An antibody Fv against a helix-turn-helix protein from Ktedonobacterales

The binder covered a mostly helical surface on a helix-turn-helix domain-containing protein from Ktedonobacterales. Its heavy chain lay over a hydrophobic patch and an exposed aspartate, while its light chain reached a tyrosine and several basic side chains. All structures and outcomes here were model predictions, and none was tested experimentally.

Target sequence: MSQRRSDVVLAPVMQSGDVPLLLLTITQAAQRLNVSRSLLYDLVLSGEMVSIKIKKARRIPVAELEAFIQKQLQGGKDDE

Starting binder: VH: EVKLHQSGAELVNPGASVKISCKAPGYPFNYQRIEWVKQRPGHGLEWIGEIIINSGKTNYNEKFKDKATFTADTSSNTAYMQLSSLTSDDSAVYYCAKDAFAYWGQGTTVTVSS VL: DIELTQSPSSMYASLGERVTITCKASQDVDYFLNWFQQKPGKSPKTLIYHTDELQDGVPSRFSGSGSGQDYSLIISSLEFEDMGIYYCLQLNKSPRTFGGGTKLELK

The two are predicted to dock like this:
Amino acid sequence: MSQRRSDVVLAPVMQSGDVPLLLLTITQAAQRLNVSRSLLYDLVLSGEMVSIKIKKARRIPVAELEAFIQKQLQGGKDDE
Amino acid sequence: EVKLHQSGAELVNPGASVKISCKAPGYPFNYQRIEWVKQRPGHGLEWIGEIIINSGKTNYNEKFKDKATFTADTSSNTAYMQLSSLTSDDSAVYYCAKDAFAYWGQGTTVTVSS
Amino acid sequence: DIELTQSPSSMYASLGERVTITCKASQDVDYFLNWFQQKPGKSPKTLIYHTDELQDGVPSRFSGSGSGQDYSLIISSLEFEDMGIYYCLQLNKSPRTFGGGTKLELK
């Protein structure tokens, strides 16, 4: 029995200055999903996780983590 | 500790086909992408293509589109590559890899007899 | 296809020496560049992914850097076990392409 996240918005990542983060580094996104950085990197390469580039920096919108989780919940129980 | 286990070495006749397997560990997510690579002695490495095990979606290097066919079995988390119409140019070590090449299989040697 | 040119193609180095291997891409690969090592008769072992991310289990003497078309693998203090062939690999564009390799030998 897994917790569904369709009705729950991820809490913003906060930094100094009281402005919530909407964009995560690959490392932060991997930490939020509790997966390896190499898997997160692979998800970005495949297009399963949409990223944006701000100059030379690659970032993952928090909304993409939410969408990815919802896709996995809808995809059923592959590890049952 | 991620381990990819490939099927054993093959000695085959010209014109035949061979099917190589790559068993991946289970994933917590509905996504497993397997890369396939050819290495000939002294010729470096060539990307053959990739398959997403769960969906069966493939992407082939155009050079190999008429040589290699990828399939997958989601229930066993196993990817397959079939090489057809074998010639001596197909004699090589074939690798699978996953997670953007972070992990590699042990390799499968295919030898096409002359 | 994106061509990756490694330099040098081979080199000799002494134990404890700092070694730098470079990889130049014909187009921007946007940090989607991996480094791996292969010893004779063995499968590849990934050292670095995404330019500078050290793979689990790889000694900290290995590091990577670069951007755009120009990337480097650095071994801060060479050990005997570091002998082998080193390759770069770009994943920014299809098809994925590999460098020609750099053979590292003990001097």
């Amino acid at each position: 029995m897994s917790q569904r996240r369709s009705d729950v918005v991820l809490a913003p990542v906060m930094q100094s200055g009281d402005v919530p983060l909407l964009l995560l580094t690959i490392t932060q996104a991997a930490q939020r999903l509790n997966v390896s950085r190499s898997l997160l990197y692979d998800l970005v390469l495949s297009g399963e996780m949409v990223s944006i580039k701000i100059k030379k920096a690659r970032r993952i919108p928090v909304a993409e983590l939410e969408a990815f989780i919802q896709k996995q919940l809808q995809g059923g129980k592959d590890d049952e | 500790e991620v381990k990819l286990h490939q099927s054993g070495a093959e000695l085959v006749n010209p014109g035949a086909s061979v099917k190589i397997s790559c068993k991946a560990p289970g994933y917590p997510f509905n996504y497993q992408r397997i890369e396939w690579v050819k290495q000939r002695p002294g010729h470096g490495l060539e990307w053959i293509g990739e398959i997403i095990i769960n969906s069966g979606k493939t992407n082939y290097n155009e050079k190999f589109k008429d040589k290699a066919t990828f399939t997958a079995d989601t229930s066993s988390n196993t990817a397959y590559m079939q090489l057809s119409s074998l010639t001596s140019d197909d004699s090589a070590v074939y690798y699978c890899a996953k997670d953007a090449f972070a992990y590699w299989g042990q390799g499968t040697t295919v030898t096409v007899s002359s | 296809d994106i061509e990756l040119t490694q330099s040098p193609s081979s080199m000799y180095a002494s134990l404890g020496e700092r070694v730098t291997i470079t990889c130049k891409a014909s187009q921007d690969v946007d940090y989607f560049l991996n480094w791996f090592q292969q010893k004779p008769g063995k499968s590849p072992k990934t050292l670095i992914y995404h330019t500078d991310e050290l793979q689990d289990g790889v000694p900290s003497r290995f590091s990577g850097s670069g951007s755009g078309q120009d990337y480097s693998l650095i071994i801060s203090s060479l050990e005997f076990e570091d002998m082998g062939i080193y390759y770069c690999l770009q994943l920014n564009k299809s098809p994925r392409t590999f460098g020609g390799g750099t053979k590292l030998e003990l001097k």

H: and L: mark the binder's heavy and light chains, each numbered sequentially, and unprefixed residues belong to the target. Each variant was made from the parent, the best design so far, and only improvements were carried forward.

The first variant changed H:aspartate 99 to tryptophan and was predicted to bind about as well as the parent. The aspartate had rested against Ser38 and Leu39, close to the like charge of Asp42. Tryptophan kept the packing and removed that charge, to no evident benefit.

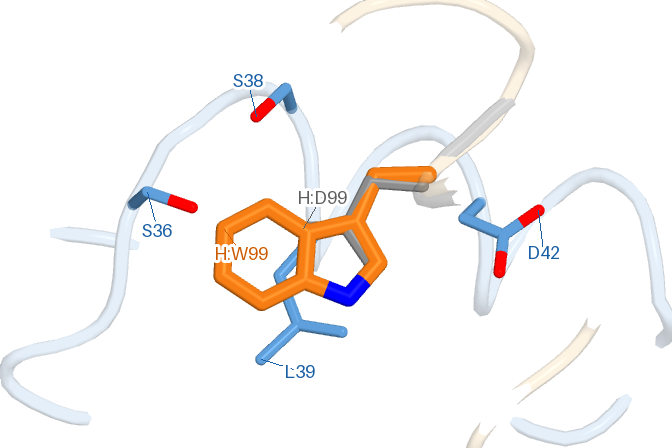
H:aspartate 99 to tryptophan beside Ser36, Ser38, Leu39 and Asp42, with the old side chain gray, the new one orange and target residues blue. The close-ups each come from a single predicted structure, whose polar contacts are dashed; only those that persist from model to model count as bonds in the text.

For H:arginine 33 to glycine, H:tyrosine 103 to asparagine and L:aspartate 30 to serine together, the predicted verdict was reduced binding. H:Arg33 had formed a salt bridge with Asp42, L:Asp30 had paired with Lys53 and Arg58, and H:Tyr103 had grazed Ser38. The variant could not be placed reliably. Losing those charges plausibly mattered, but no edit could be singled out.

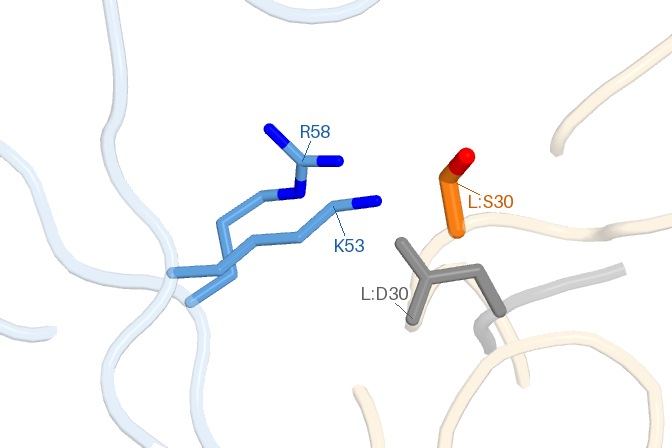
L:aspartate 30 to serine beside Lys53 and Arg58.

Combining H:aspartate 99 to phenylalanine, L:aspartate 30 to arginine and L:tyrosine 49 to serine likely loosened binding in the model. Again no dependable placement emerged. Arginine might have been repelled by Lys53 and Arg58, while serine lacked the ring that had lain against Arg37, Ser38 and Tyr41.

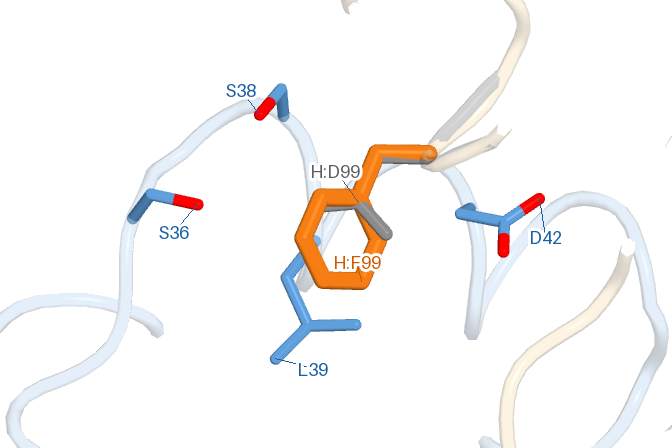
H:aspartate 99 to phenylalanine, laid onto the parent's pose, beside Ser36, Ser38, Leu39 and Asp42.

The L:aspartate 30 to proline variant was predicted to be a worse binder than the parent. This edit alone left the binding position uncertain, suggesting that the aspartate's pairing with Lys53 and Arg58 mattered, although proline could also have distorted the loop.

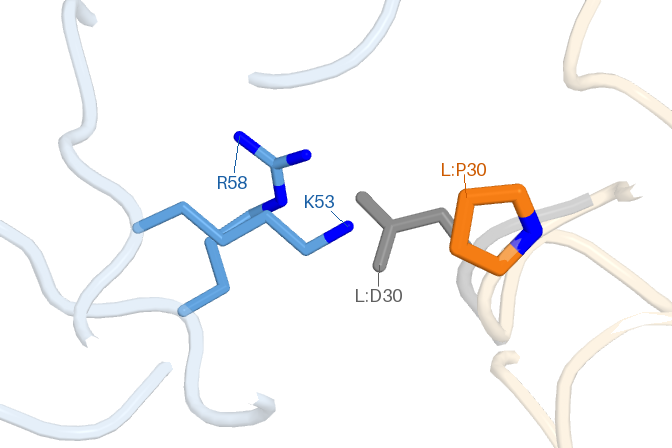
L:aspartate 30 to proline beside Lys53 and Arg58.

The computed verdict on L:tyrosine 31 to methionine was improved binding, and it became the parent. Both side chains lay against Lys56, so the local contacts did not explain the gain. Elsewhere, H:Arg33 gained packing on Asp42 and a hydrogen bond to Ser46, and H:Asp99 gained one to Ser38. Perhaps the flexible methionine let the binder settle differently.

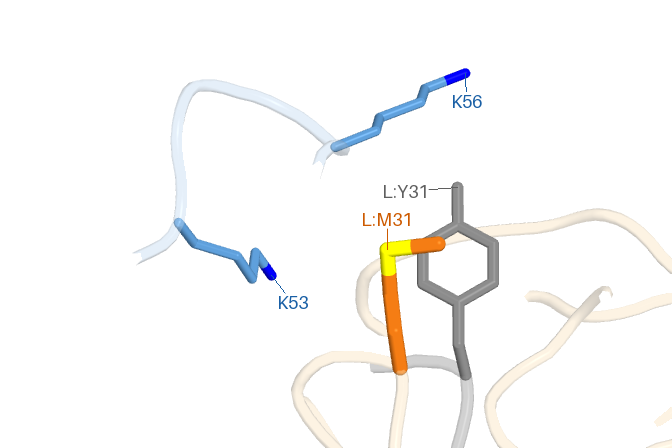
L:tyrosine 31 to methionine beside Lys53 and Lys56.

Changing L:arginine 96 to tyrosine likely left modelled binding on par with the parent. The arginine had only brushed Leu45, and tyrosine found no lasting contact. The hydrogen bond from H:Arg33 to Ser46 also vanished, apparently at little cost.

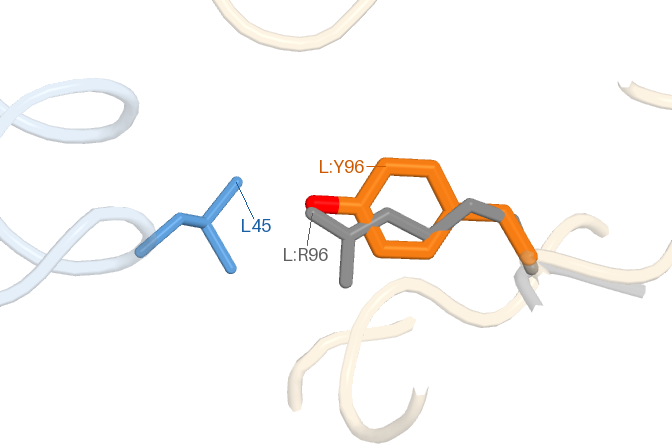
L:arginine 96 to tyrosine beside Leu45.

The H:alanine 102 to histidine variant was predicted to be about as good a binder as the parent. Alanine had scarcely reached Ser38, whereas histidine packed against Ser38 and Tyr41. Possibly offsetting this, H:Tyr31 lost its packing on Glu48, H:Arg33 on Asp42 and L:Tyr49 on Ser38.

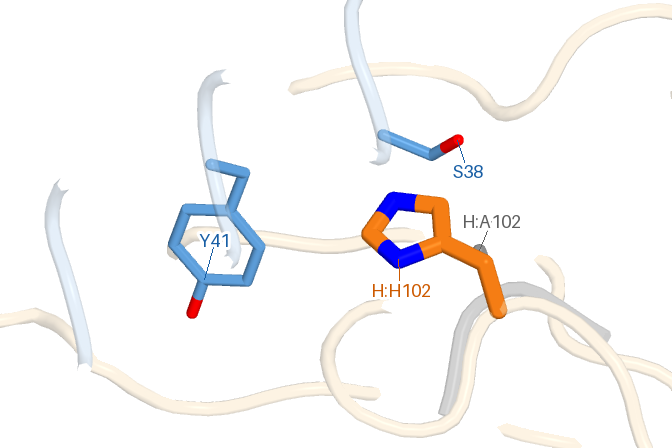
H:alanine 102 to histidine beside Ser38 and Tyr41.

For L:asparagine 34 to leucine, the predicted verdict was reduced binding. Leucine could not reproduce the asparagine's hydrogen bond to Tyr41. Although L:Leu91 now touched that ring, H:Arg33, H:Asp99 and L:Asp30 lost hydrogen bonds to Ser46, Ser38 and Arg58, respectively. The cost may therefore have reflected a wider disturbance.

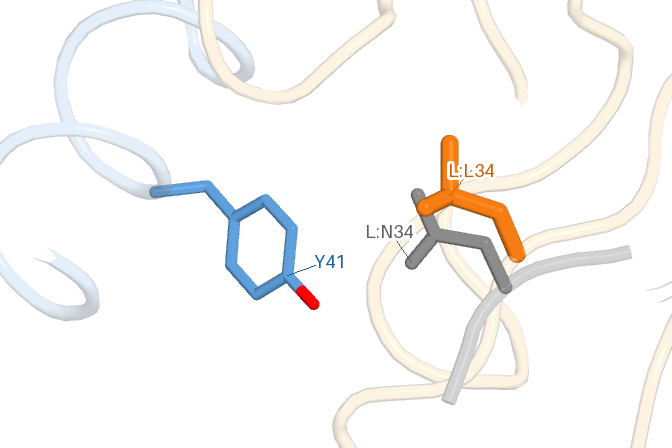
L:asparagine 34 to leucine beside Tyr41.

With H:phenylalanine 29 to valine, computed binding was roughly level with the parent's. The ring had covered Val35, Leu39 and Phe68, which the shorter valine did not steadily reach. Meanwhile H:Arg33 traded its hydrogen bond to Ser46 for one to the Asp42 backbone. This hydrophobic packing seemed less necessary than it looked.

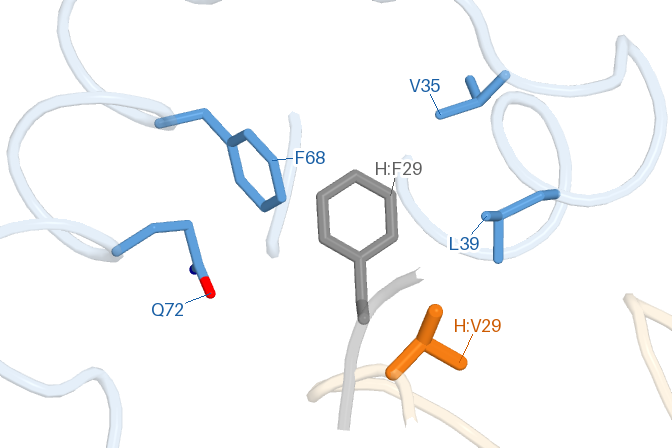
H:phenylalanine 29 to valine beside Val35, Leu39, Phe68 and Gln72.

The L:methionine 31 to glutamine variant was expected to bind about as well as the parent. Packing on Lys56 gave way to a hydrogen bond with Lys53, and H:Arg33 lost its bond to Ser46. Either flexible side chain seemed to suit this spot.

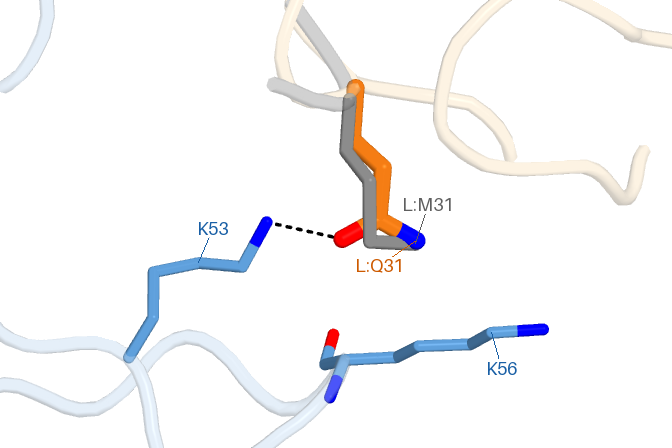
L:methionine 31 to glutamine beside Lys53 and Lys56.

The modelled verdict on H:aspartate 99 to glutamate was improved binding, making it the parent. Glutamate kept the hydrogen bond to Ser38 and added bonds to Ser36 and the Leu39 backbone, while no longer crowding Asp42 with its charge. H:Tyr31 gained packing on Ser46, though H:Arg33 loosened its contacts with Asp42 and Ser46. The longer reach probably delivered the carboxylate to hydrogen-bond donors, something tryptophan could not have done.

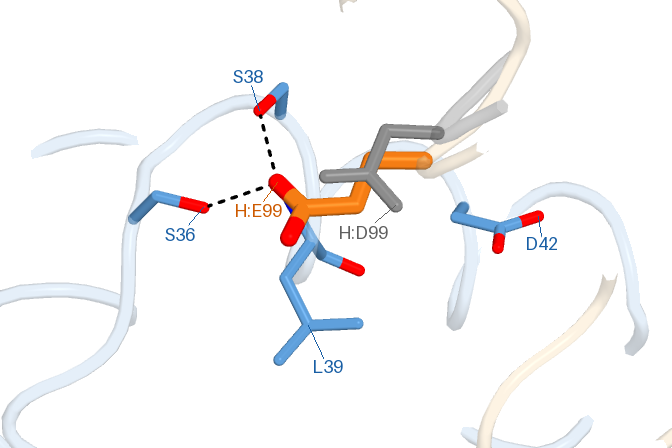
H:aspartate 99 to glutamate beside Ser36, Ser38, Leu39 and Asp42.

Together, H:phenylalanine 29 to tyrosine, H:tyrosine 103 to arginine and L:aspartate 30 to threonine gave far looser predicted binding. H:Tyr29 kept Phe68 and Gln72 but left Val35 and Leu39, and H:Arg103 lost the faint touch on Ser38. L:Thr30 merely skimmed Lys53 and Arg58, without salt bridges. H:Tyr31 and H:Glu99 also lost hydrogen bonds, to Asp42 and Leu39. Removing the aspartate was a plausible cause, though not an isolated one.

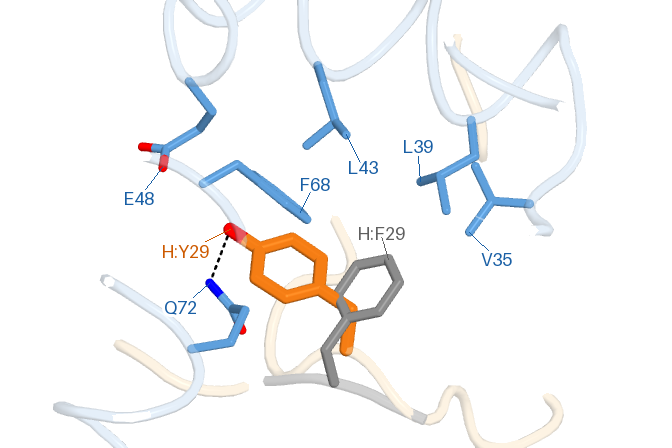
H:phenylalanine 29 to tyrosine beside Val35, Leu39, Phe68 and Gln72.

The variant with H:tyrosine 27 to asparagine, H:phenylalanine 29 to tyrosine and L:tyrosine 49 to histidine was predicted to bind worse than the parent. H:Asn27 gave up packing on Leu39, H:Tyr29 left Phe68 and Gln72, and L:His49 kept Tyr41 but lost Arg37 and Ser38. H:Tyr31 again lost its hydrogen bond to Asp42, along with nearby packing. The blame could not be divided among the edits.

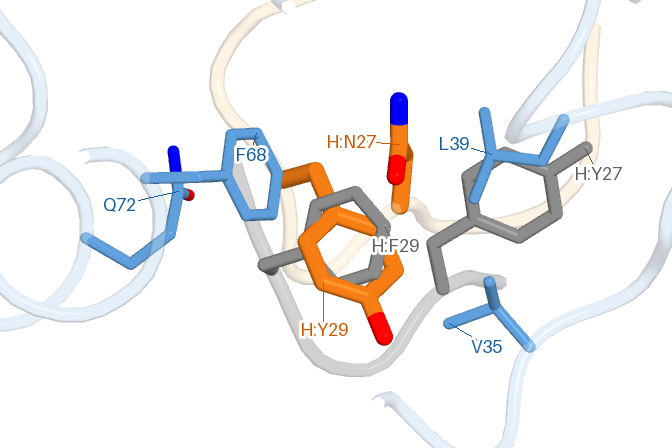
H:phenylalanine 29 to tyrosine and H:tyrosine 27 to asparagine beside Val35, Leu39, Phe68 and Gln72.

For L:glutamate 53 to aspartate, the computed verdict was improved binding, and it became the parent. The shorter acid kept the salt bridge with Arg37, packed against Arg37 and Tyr41, and hydrogen-bonded to Tyr41. This closer fit apparently outweighed the loss of L:Phe32's packing and L:Asn34's hydrogen bond with that same tyrosine.

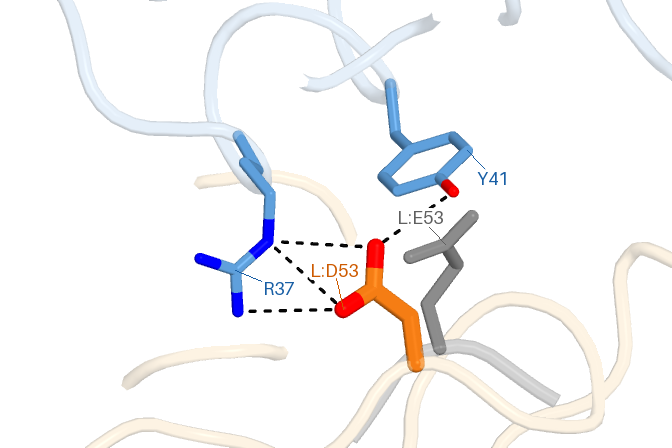
L:glutamate 53 to aspartate beside Arg37 and Tyr41.

Combining H:glutamine 32 to asparagine, H:arginine 33 to lysine and L:tyrosine 49 to leucine likely tightened binding in the model, and all were kept. Neither residue at H:32 steadily touched the target. H:Lys33 preserved the Asp42 salt bridge but dropped the backbone hydrogen bond and the packing on Ser46. L:Leu49 still lay against Ser38 and Tyr41, without tyrosine's hydrogen bond to Arg37. These contacts neither explained the gain nor assigned it to one edit.

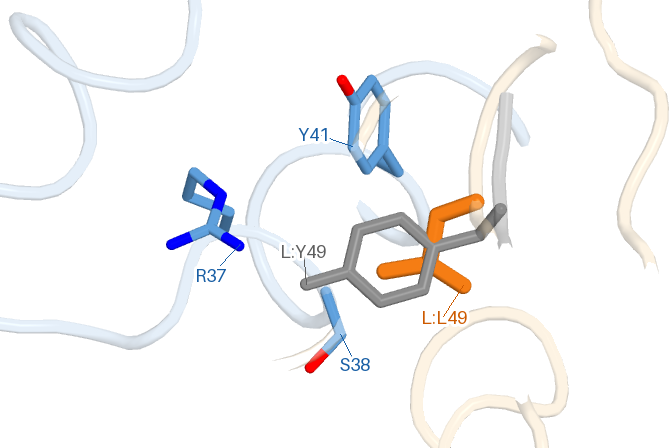
L:tyrosine 49 to leucine beside Arg37, Ser38 and Tyr41.

That variant was the overall best, with a confidently modelled interface and far better predicted binding than the start. It carried H:Asn32, H:Lys33, H:Glu99, L:Met31, L:Leu49 and L:Asp53.

Final binder: VH: EVKLHQSGAELVNPGASVKISCKAPGYPFNYNKIEWVKQRPGHGLEWIGEIIINSGKTNYNEKFKDKATFTADTSSNTAYMQLSSLTSDDSAVYYCAKEAFAYWGQGTTVTVSS VL: DIELTQSPSSMYASLGERVTITCKASQDVDMFLNWFQQKPGKSPKTLILHTDDLQDGVPSRFSGSGSGQDYSLIISSLEFEDMGIYYCLQLNKSPRTFGGGTKLELK

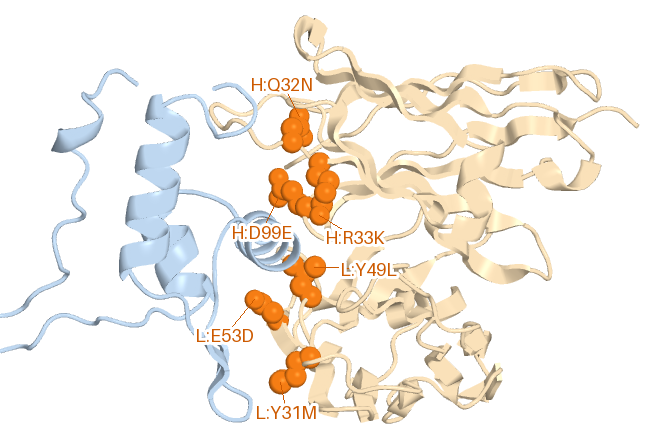
The whole final complex, with the target pale blue, the binder pale orange and side chains that differ from the start as orange spheres.

For this target, the predictions favored well-placed acids: aspartate at L:30 for Lys53 and Arg58, a short aspartate at L:53 for Arg37 and Tyr41, and a longer glutamate at H:99 for Ser36, Ser38 and the Leu39 backbone. They also favored flexible methionine or glutamine over tyrosine at L:31. Around Asp42, the best designs kept a positive charge at H:33 and a hydrogen-bonding tyrosine at H:31, though neither was tested alone. Hydrophobic side chains at L:49, L:32 and L:91 covered Tyr41, Val44 and Leu45, while H:29 tolerated valine and extra bulk at H:102 brought no net gain.

The predictions argued most consistently against replacing L:Asp30, since every variant that did so fared worse. They also disfavored leucine in place of the polar L:Asn34 and, less certainly, tyrosine at H:29, which appeared only alongside other edits.